The target was acyl carrier protein from Bacillota.

Target sequence: MVFEKIKEIVVEQLGVNEEDVKIETNFIEDLGADSLDLFQVVMDLEDAFNVKVEHVENIKTVGDAVKYIESVVK

Starting minibinder sequence: SSREERALMRANDLKDRALDPIIRIKANPKGERAEVARLAAEAGSLLDRFKVAVEELVGVSEDEELPRLWVRKEQLFRMLHGKLVARQ

A model of the two together, with the target as the first chain:
Amino acid sequence: MVFEKIKEIVVEQLGVNEEDVKIETNFIEDLGADSLDLFQVVMDLEDAFNVKVEHVENIKTVGDAVKYIESVVK
Amino acid sequence: SSREERALMRANDLKDRALDPIIRIKANPKGERAEVARLAAEAGSLLDRFKVAVEELVGVSEDEELPRLWVRKEQLFRMLHGKLVARQ
């Protein structure tokens, strides 16, 4: 559920193929995001899950985002 | 070209520098109004310079794809700045 929602947001915001978005996928190295793109994705995730990400620098892979959101949403 | 590379490096540098005050605003959304206003002004000033750097890149680039990407980045960054200020 969390992963699928994150994937949906990533596909929409970064304009990437759904099949390229996996747990191990790195936003910058694999999806071509720069620091601004990543910051925007994180803010969209915050809005979608109603959470706050205080340390964007800790989010490098899709799995990092999933793990963080699961830890704060439950 | 060398001119295009320098313009790109400058635009990228200003983009990264503008993110610092934005990150600080995000980290303390309920902070003191004066501090948030100062950070928002700092970010806005850097974004103004970023826009100029992007315009320079457009002027020296012979390729259409690269300048279009950076014009879009500038537009999105400005929207992000406004969104964070509005959240306060």
């Amino acid at each position: 559920m969390v992963f699928e929602k994150i994937k949906e947001i990533v596909v929409e915001q970064l304009g990437v193929n759904e099949e390229d978005v996996k747990i191990e996928t790195n936003f910058i190295e694999d999806l071509g995001a720069d620091s601004l793109d990543l910051f925007q994705v994180v803010m969209d995730l915050e809005d979608a899950f109603n959470v706050k990400v205080e340390h964007v620098e800790n989010i490098k892979t899709v799995g990092d985002a999933v793990k963080y959101i699961e830890s704060v949403v439950k | 070209s060398s001119r295009e590379e320098r313009a790109l490096m400058r635009a990228n540098d200003l983009k990264d520098r503008a993110l610092d005050p934005i990150i600080r605003i995000k980290a303390n959304p309920k902070g003191e109004r004066a501090e948030v206003a100062r950070l928002a002004a700092e970010a806005g000033s850097l974004l103004d310079r970023f826009k100029v750097a992007v315009e320079e890149l457009v002027g020296v680039s012979e390729d259409e794809e690269l300048p279009r990407l950076w014009v879009r980045k500038e537009q999105l960054f400005r929207m992000l700045h406004g969104k964070l200020v509005a959240r306060q």

All structures and binding outcomes here were computed, and none was checked by experiment.

Design 1 changed Lys26 to Arg and Lys73 to Arg: a worse predicted binder than the start. Binder Lys26 had lain against target Phe39 and Met43, paired with Glu46 and hydrogen-bonded to the Val53 backbone, while binder Lys73 had formed salt bridges with target Asp34 and Asp37. Although both charges were kept, the variant could not be placed reliably, so side-chain shape may have mattered at one or both sites.

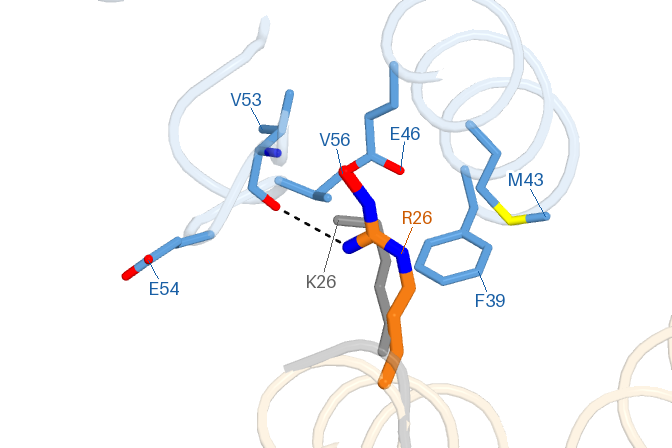
Binder Lys26 to Arg, with the old side chain gray, the new one orange, and target residues including Phe39, Glu46 and Val53 blue. In every panel, a dashed line is a polar contact in that particular model; a bond that most other predictions lack is treated as absent in the text.

I'd call design 2, Leu19 to Gln with Ala27 to Trp, a loser for predicted binding. Binder Leu19 had rested on target Ser35, Leu36 and Phe39, whereas binder Ala27 had no stable contact. No dependable complex emerged, and either a polar amide on that largely hydrophobic patch or the bulky tryptophan could have been responsible.

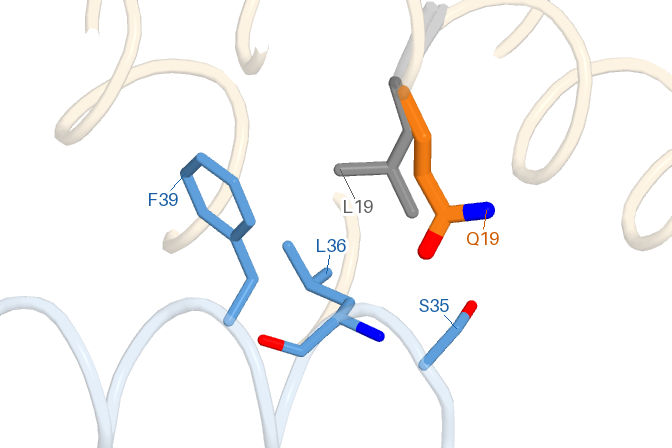
Binder Leu19 to Gln, overlaid on the earlier pose beside target Ser35, Leu36 and Phe39.

When design 3 introduced Leu76 to Thr and Leu84 to Val, the computed verdict was a large improvement. Binder position 76, previously without a steady partner, now grazed target Gln40, and Val84 kept the leucine's contacts with target Phe39 and Met43. Binder Pro29 and Leu80 gained target Glu54 and Gln40 respectively, while binder Leu19 lost target Leu36. Smaller side chains may have let the third helix settle more comfortably. Both were carried forward in the new running best.

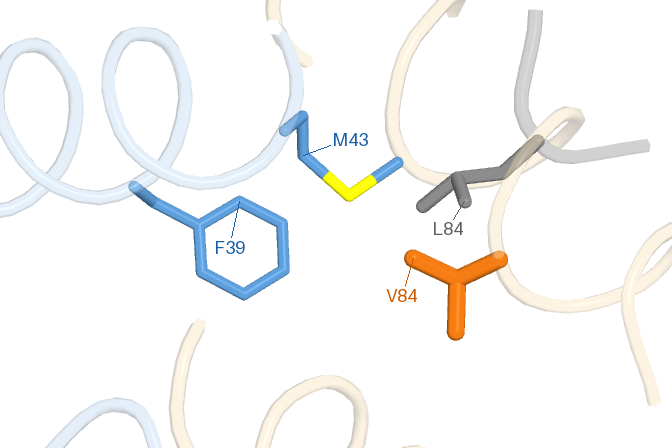
Binder Leu84 to Val, with target Phe39 and Met43.

In design 4, Ile23 to Trp and Lys26 to Pro in the binder greatly weakened predicted binding. Both original residues had touched target Phe39, and the variant had no trustworthy bound arrangement. Proline could not replace the salt bridge to target Glu46 and may have distorted the first helix, while tryptophan may have crowded the interface.

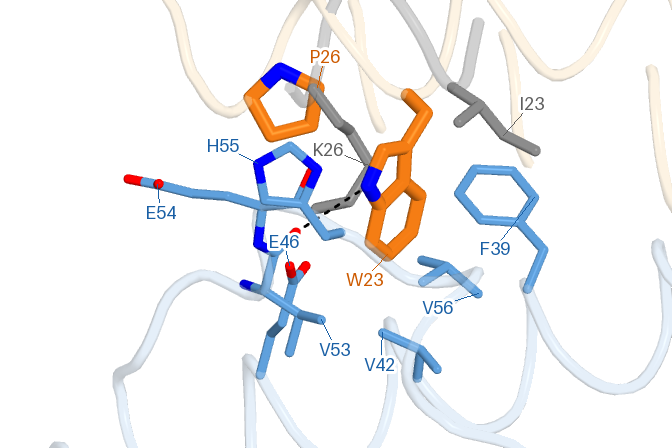
Binder Ile23 to Trp and Lys26 to Pro, near target Phe39, Glu46 and Val56.

Design 5, built from the running best with Ile23 to Leu and Phe77 to Leu, was modelled as the stronger binder. Binder Leu23 kept target Phe39 and added Val56, and position 77 stayed on target Leu36. Binder Thr76 also reached that leucine, though binder Lys15 lost a hydrogen bond to target Ser35. The hydrophobic fit probably improved, and the pair entered the running best together.

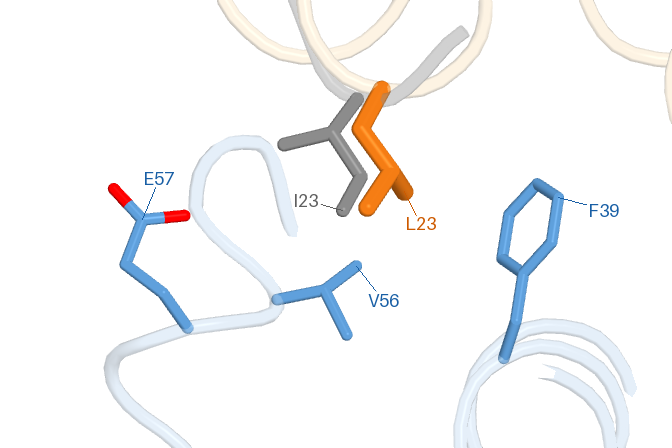
Binder Ile23 to Leu, with target Phe39, Val56 and Glu57.

Design 6 combined Leu69 to Glu with Leu77 to Ala: essentially no change in predicted binding. Binder position 69 made no lasting contact in either form. Alanine at 77 still touched target Leu36, and binder Leu19 regained that residue, perhaps offsetting the lost bulk. Neither substitution was kept.

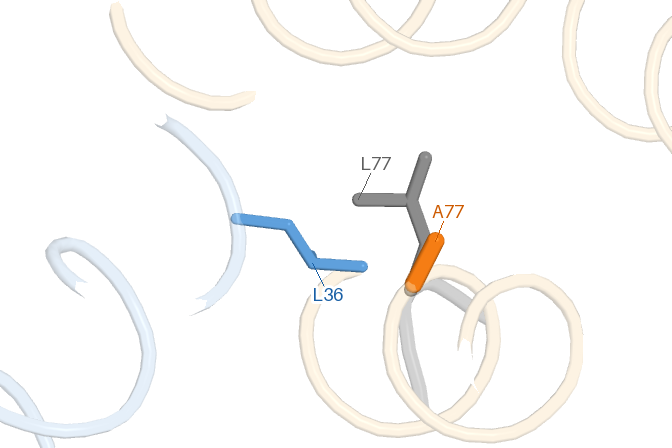
Binder Leu77 to Ala, beside target Leu36.

I'd call design 7, Lys26 to His, a winner for predicted binding. The lysine had touched target Phe39, Met43 and Val56, with a salt bridge to Glu46 and a hydrogen bond to the Val53 backbone. Histidine instead nestled against target Phe39, Glu46 and Lys52, with a hydrogen bond to Glu46 and a backbone hydrogen bond to Lys52. Binder Thr76 gained target Gln40, and binder Pro29 lost target Glu54. A compact polar ring apparently suited this mixed aromatic and charged surface, and the design became the running best.

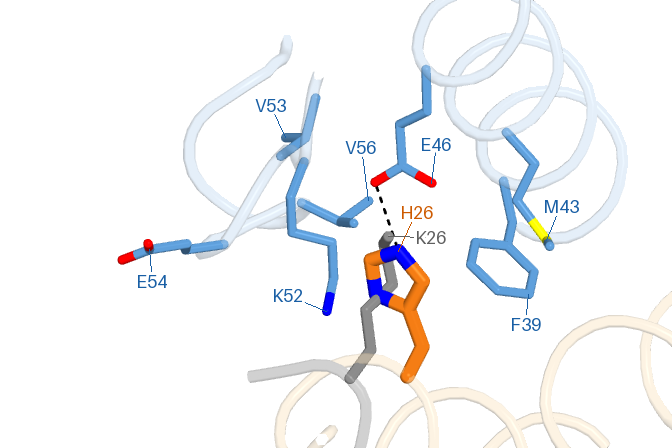
Binder Lys26 to His, among target residues including Phe39, Glu46 and Lys52.

With Leu77 to Trp and Met79 to Tyr in design 8, the predicted verdict was severe impairment. Binder Trp77 extended from target Leu36 to Phe39, while position 79 gave up a faint contact with target Gln40. Binder Leu19 lost target Ser35 and Phe39, and binder Leu80 lost target Met43, suggesting that the added bulk displaced established packing.

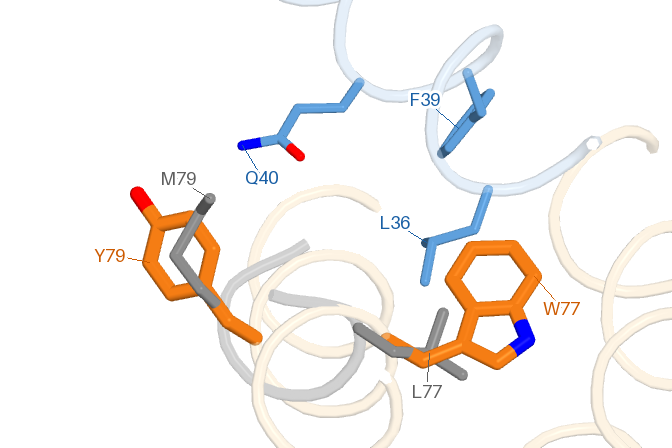
Binder Leu77 to Trp and Met79 to Tyr, with target Leu36, Phe39 and Gln40.

In design 9, Ala27 to Lys and Lys73 to Ala sharply weakened modelled binding. Binder Lys27 formed a salt bridge with target Glu57, where alanine had only brushed Glu54. However, binder position 73 lost its salt bridge to target Asp34 and most of its contact with Leu36, and binder Lys15 and Leu19 also lost packing. The new charge pair seemingly could not make up for these losses.

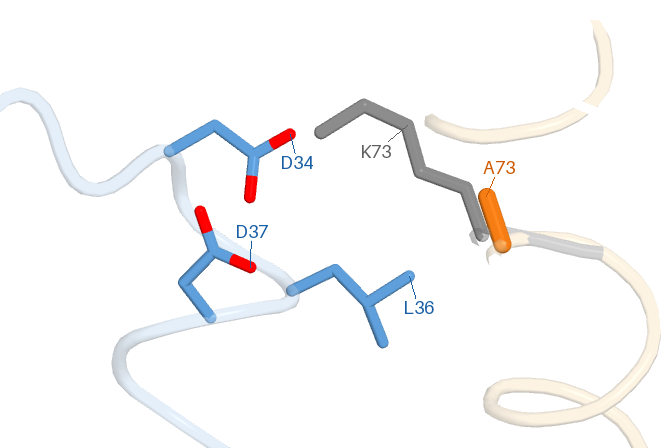
Binder Lys73 to Ala, with target Asp34, Leu36 and Asp37.

Design 10, the Leu23 to Ile variant of the running best, was predicted to be neither stronger nor weaker. Both isomers lay against target Phe39, which appeared to accept either branching pattern. Leucine stayed in the running best.

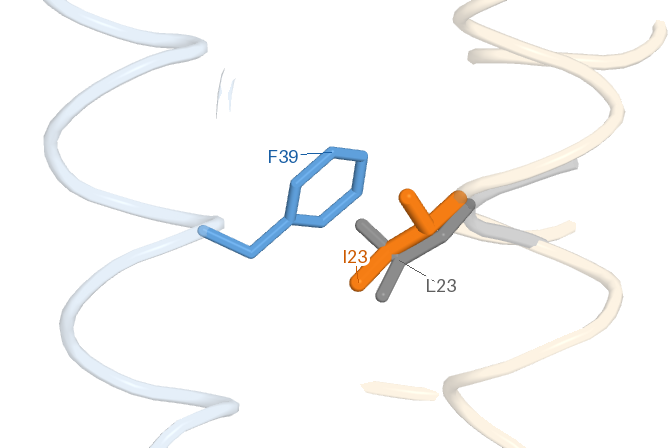
Binder Leu23 to Ile, beside target Phe39.

Design 11 changed Pro29 to Lys and Leu77 to Phe: a worse binder by prediction. Binder loop position 29 lost its slight touch on target Lys52. Binder Phe77 still met target Leu36, but binder Thr76 no longer did. The ring may have crowded out its neighbor, or removing proline may have loosened the loop.

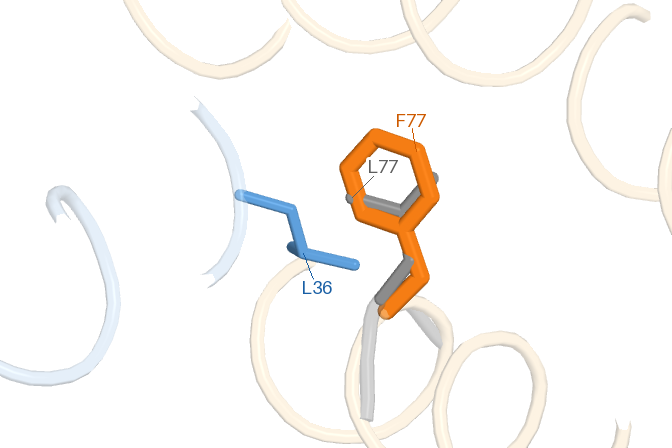
Binder Leu77 to Phe, beside target Leu36.

I'd call design 12, Leu23 to Trp, a heavy loser for predicted binding. Tryptophan kept target Phe39 and added Val56, and binder Leu19 gained target Leu36. Yet binder His26 traded packing against target Lys52 for Met43, and binder Val84 lost target Phe39. The large ring probably disturbed the surrounding fit despite making more contacts itself.

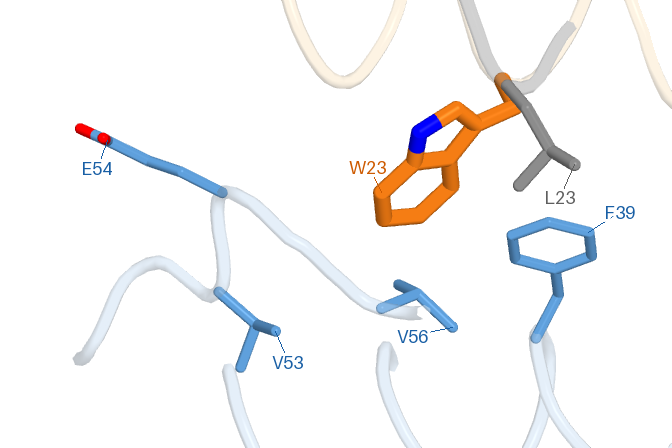
Binder Leu23 to Trp, near target Phe39, Val53, Glu54 and Val56.

When design 13 introduced Lys83 to Phe, the computed verdict was a large impairment. The ring preserved contact with target Met43 but removed the salt bridge to Asp47. Binder His26 also lost its packing against target Glu46 and its backbone bond to Lys52, and binder Leu80 lost target Gln40. This acidic end of the site seemed to favor a positive partner.

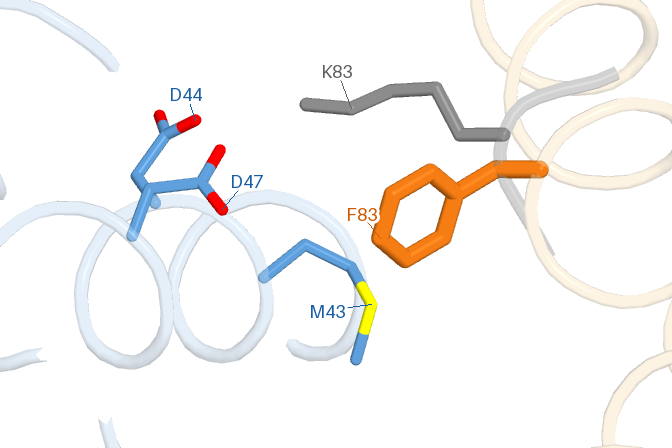
Binder Lys83 to Phe, with target Met43, Asp44 and Asp47.

In design 14, Lys73 to Ile and Met79 to Thr greatly weakened expected binding. Binder Ile73 could not pair with target Asp34 and scarcely reached Leu36, while binder position 79 lost its marginal contact with target Gln40. Binder Lys15 and Leu80 came away from target Leu36 and Met43 respectively. As in design 9, losing the lysine was a plausible cause, though it was not isolated.

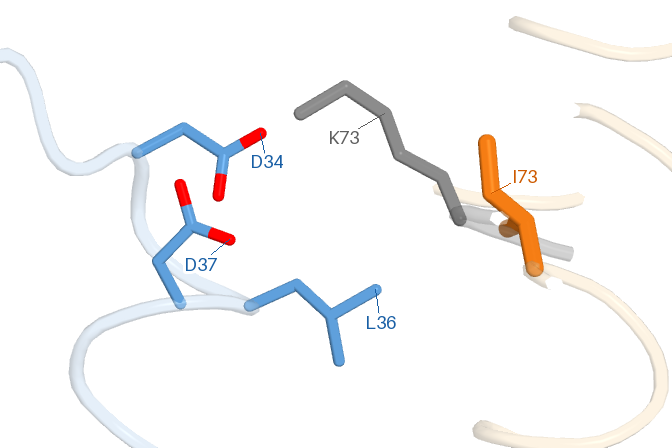
Binder Lys73 to Ile, with target Asp34, Leu36 and Asp37.

Design 15, built from the running best with Leu23 to Ile and Asn28 to Leu, was the stronger predicted binder. Binder Ile23 stayed on target Phe39, and binder Leu19 regained target Leu36. In the binder's loop, Leu28 made a backbone hydrogen bond to target Lys52, where asparagine had made no steady contact. Since Leu23 to Ile alone had been neutral, the gain pointed to Leu28, perhaps through a change in loop shape. Both substitutions were kept.

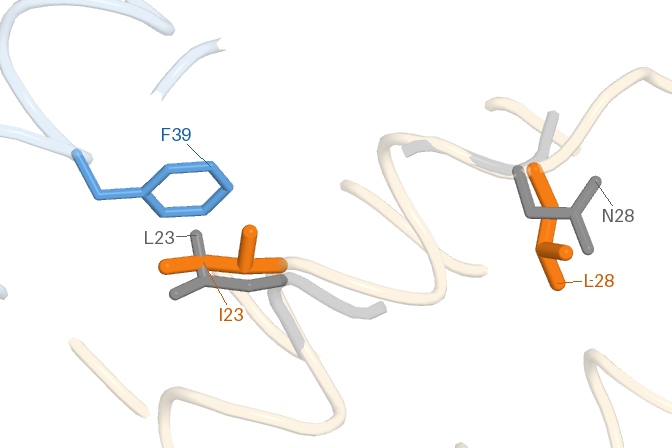
Binder Leu23 to Ile and Asn28 to Leu, with target Phe39.

Design 16 changed Leu77 to Lys: a far worse predicted binder. The leucine had sat against target Leu36, and the variant yielded no reliable complex. Placing a charge on that hydrophobic contact was probably costly.

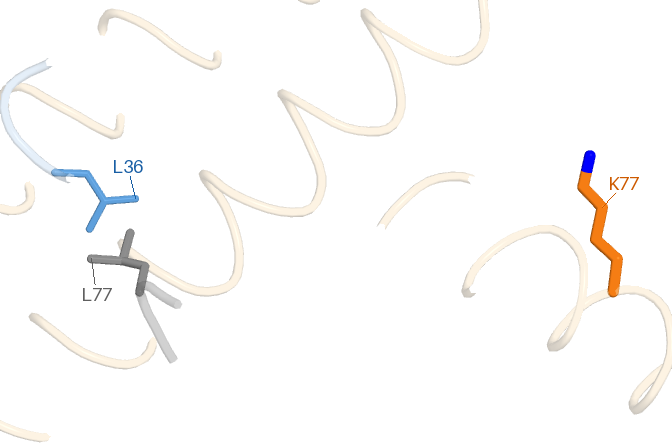
Binder Leu77 to Lys, overlaid on the earlier pose beside target Leu36.

The overall best was design 15, predicted to bind far better than the start. It carried Lys26 to His, Asn28 to Leu, Leu76 to Thr, Phe77 to Leu and Leu84 to Val.

Final sequence: SSREERALMRANDLKDRALDPIIRIHALPKGERAEVARLAAEAGSLLDRFKVAVEELVGVSEDEELPRLWVRKEQTLRMLHGKVVARQ

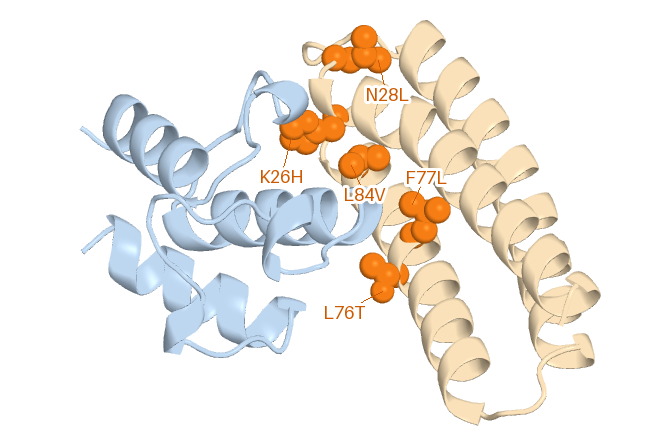
The final complex, with the target pale blue, the binder pale orange and side chains differing from the start as orange spheres.

The predictions favored modestly sized, mostly aliphatic side chains over target Leu36, Phe39 and Met43. Binder Leu19, Ile22 and Ile or Leu at 23 supplied these from the first helix, and Thr76, Leu77, Leu80 and Val84 from the third. Positive residues flanked this core, with binder Lys15 and Lys73 facing target Asp34, and binder Lys83 and Arg87 facing the target's Glu46 and Asp47 patch. Hydrogen bonds completed the rim: binder Asp16 to target Ser35, binder His26 to target Glu46, and backbone bonds from binder His26 and Leu28 to target Lys52.

The predictions argued most directly against Trp at binder position 23, Lys at 77 and Phe at 83. Aromatics at 77, Gln at 19, Arg or Pro at 26 and replacements for Lys73 also fared poorly, but were tested only alongside other substitutions.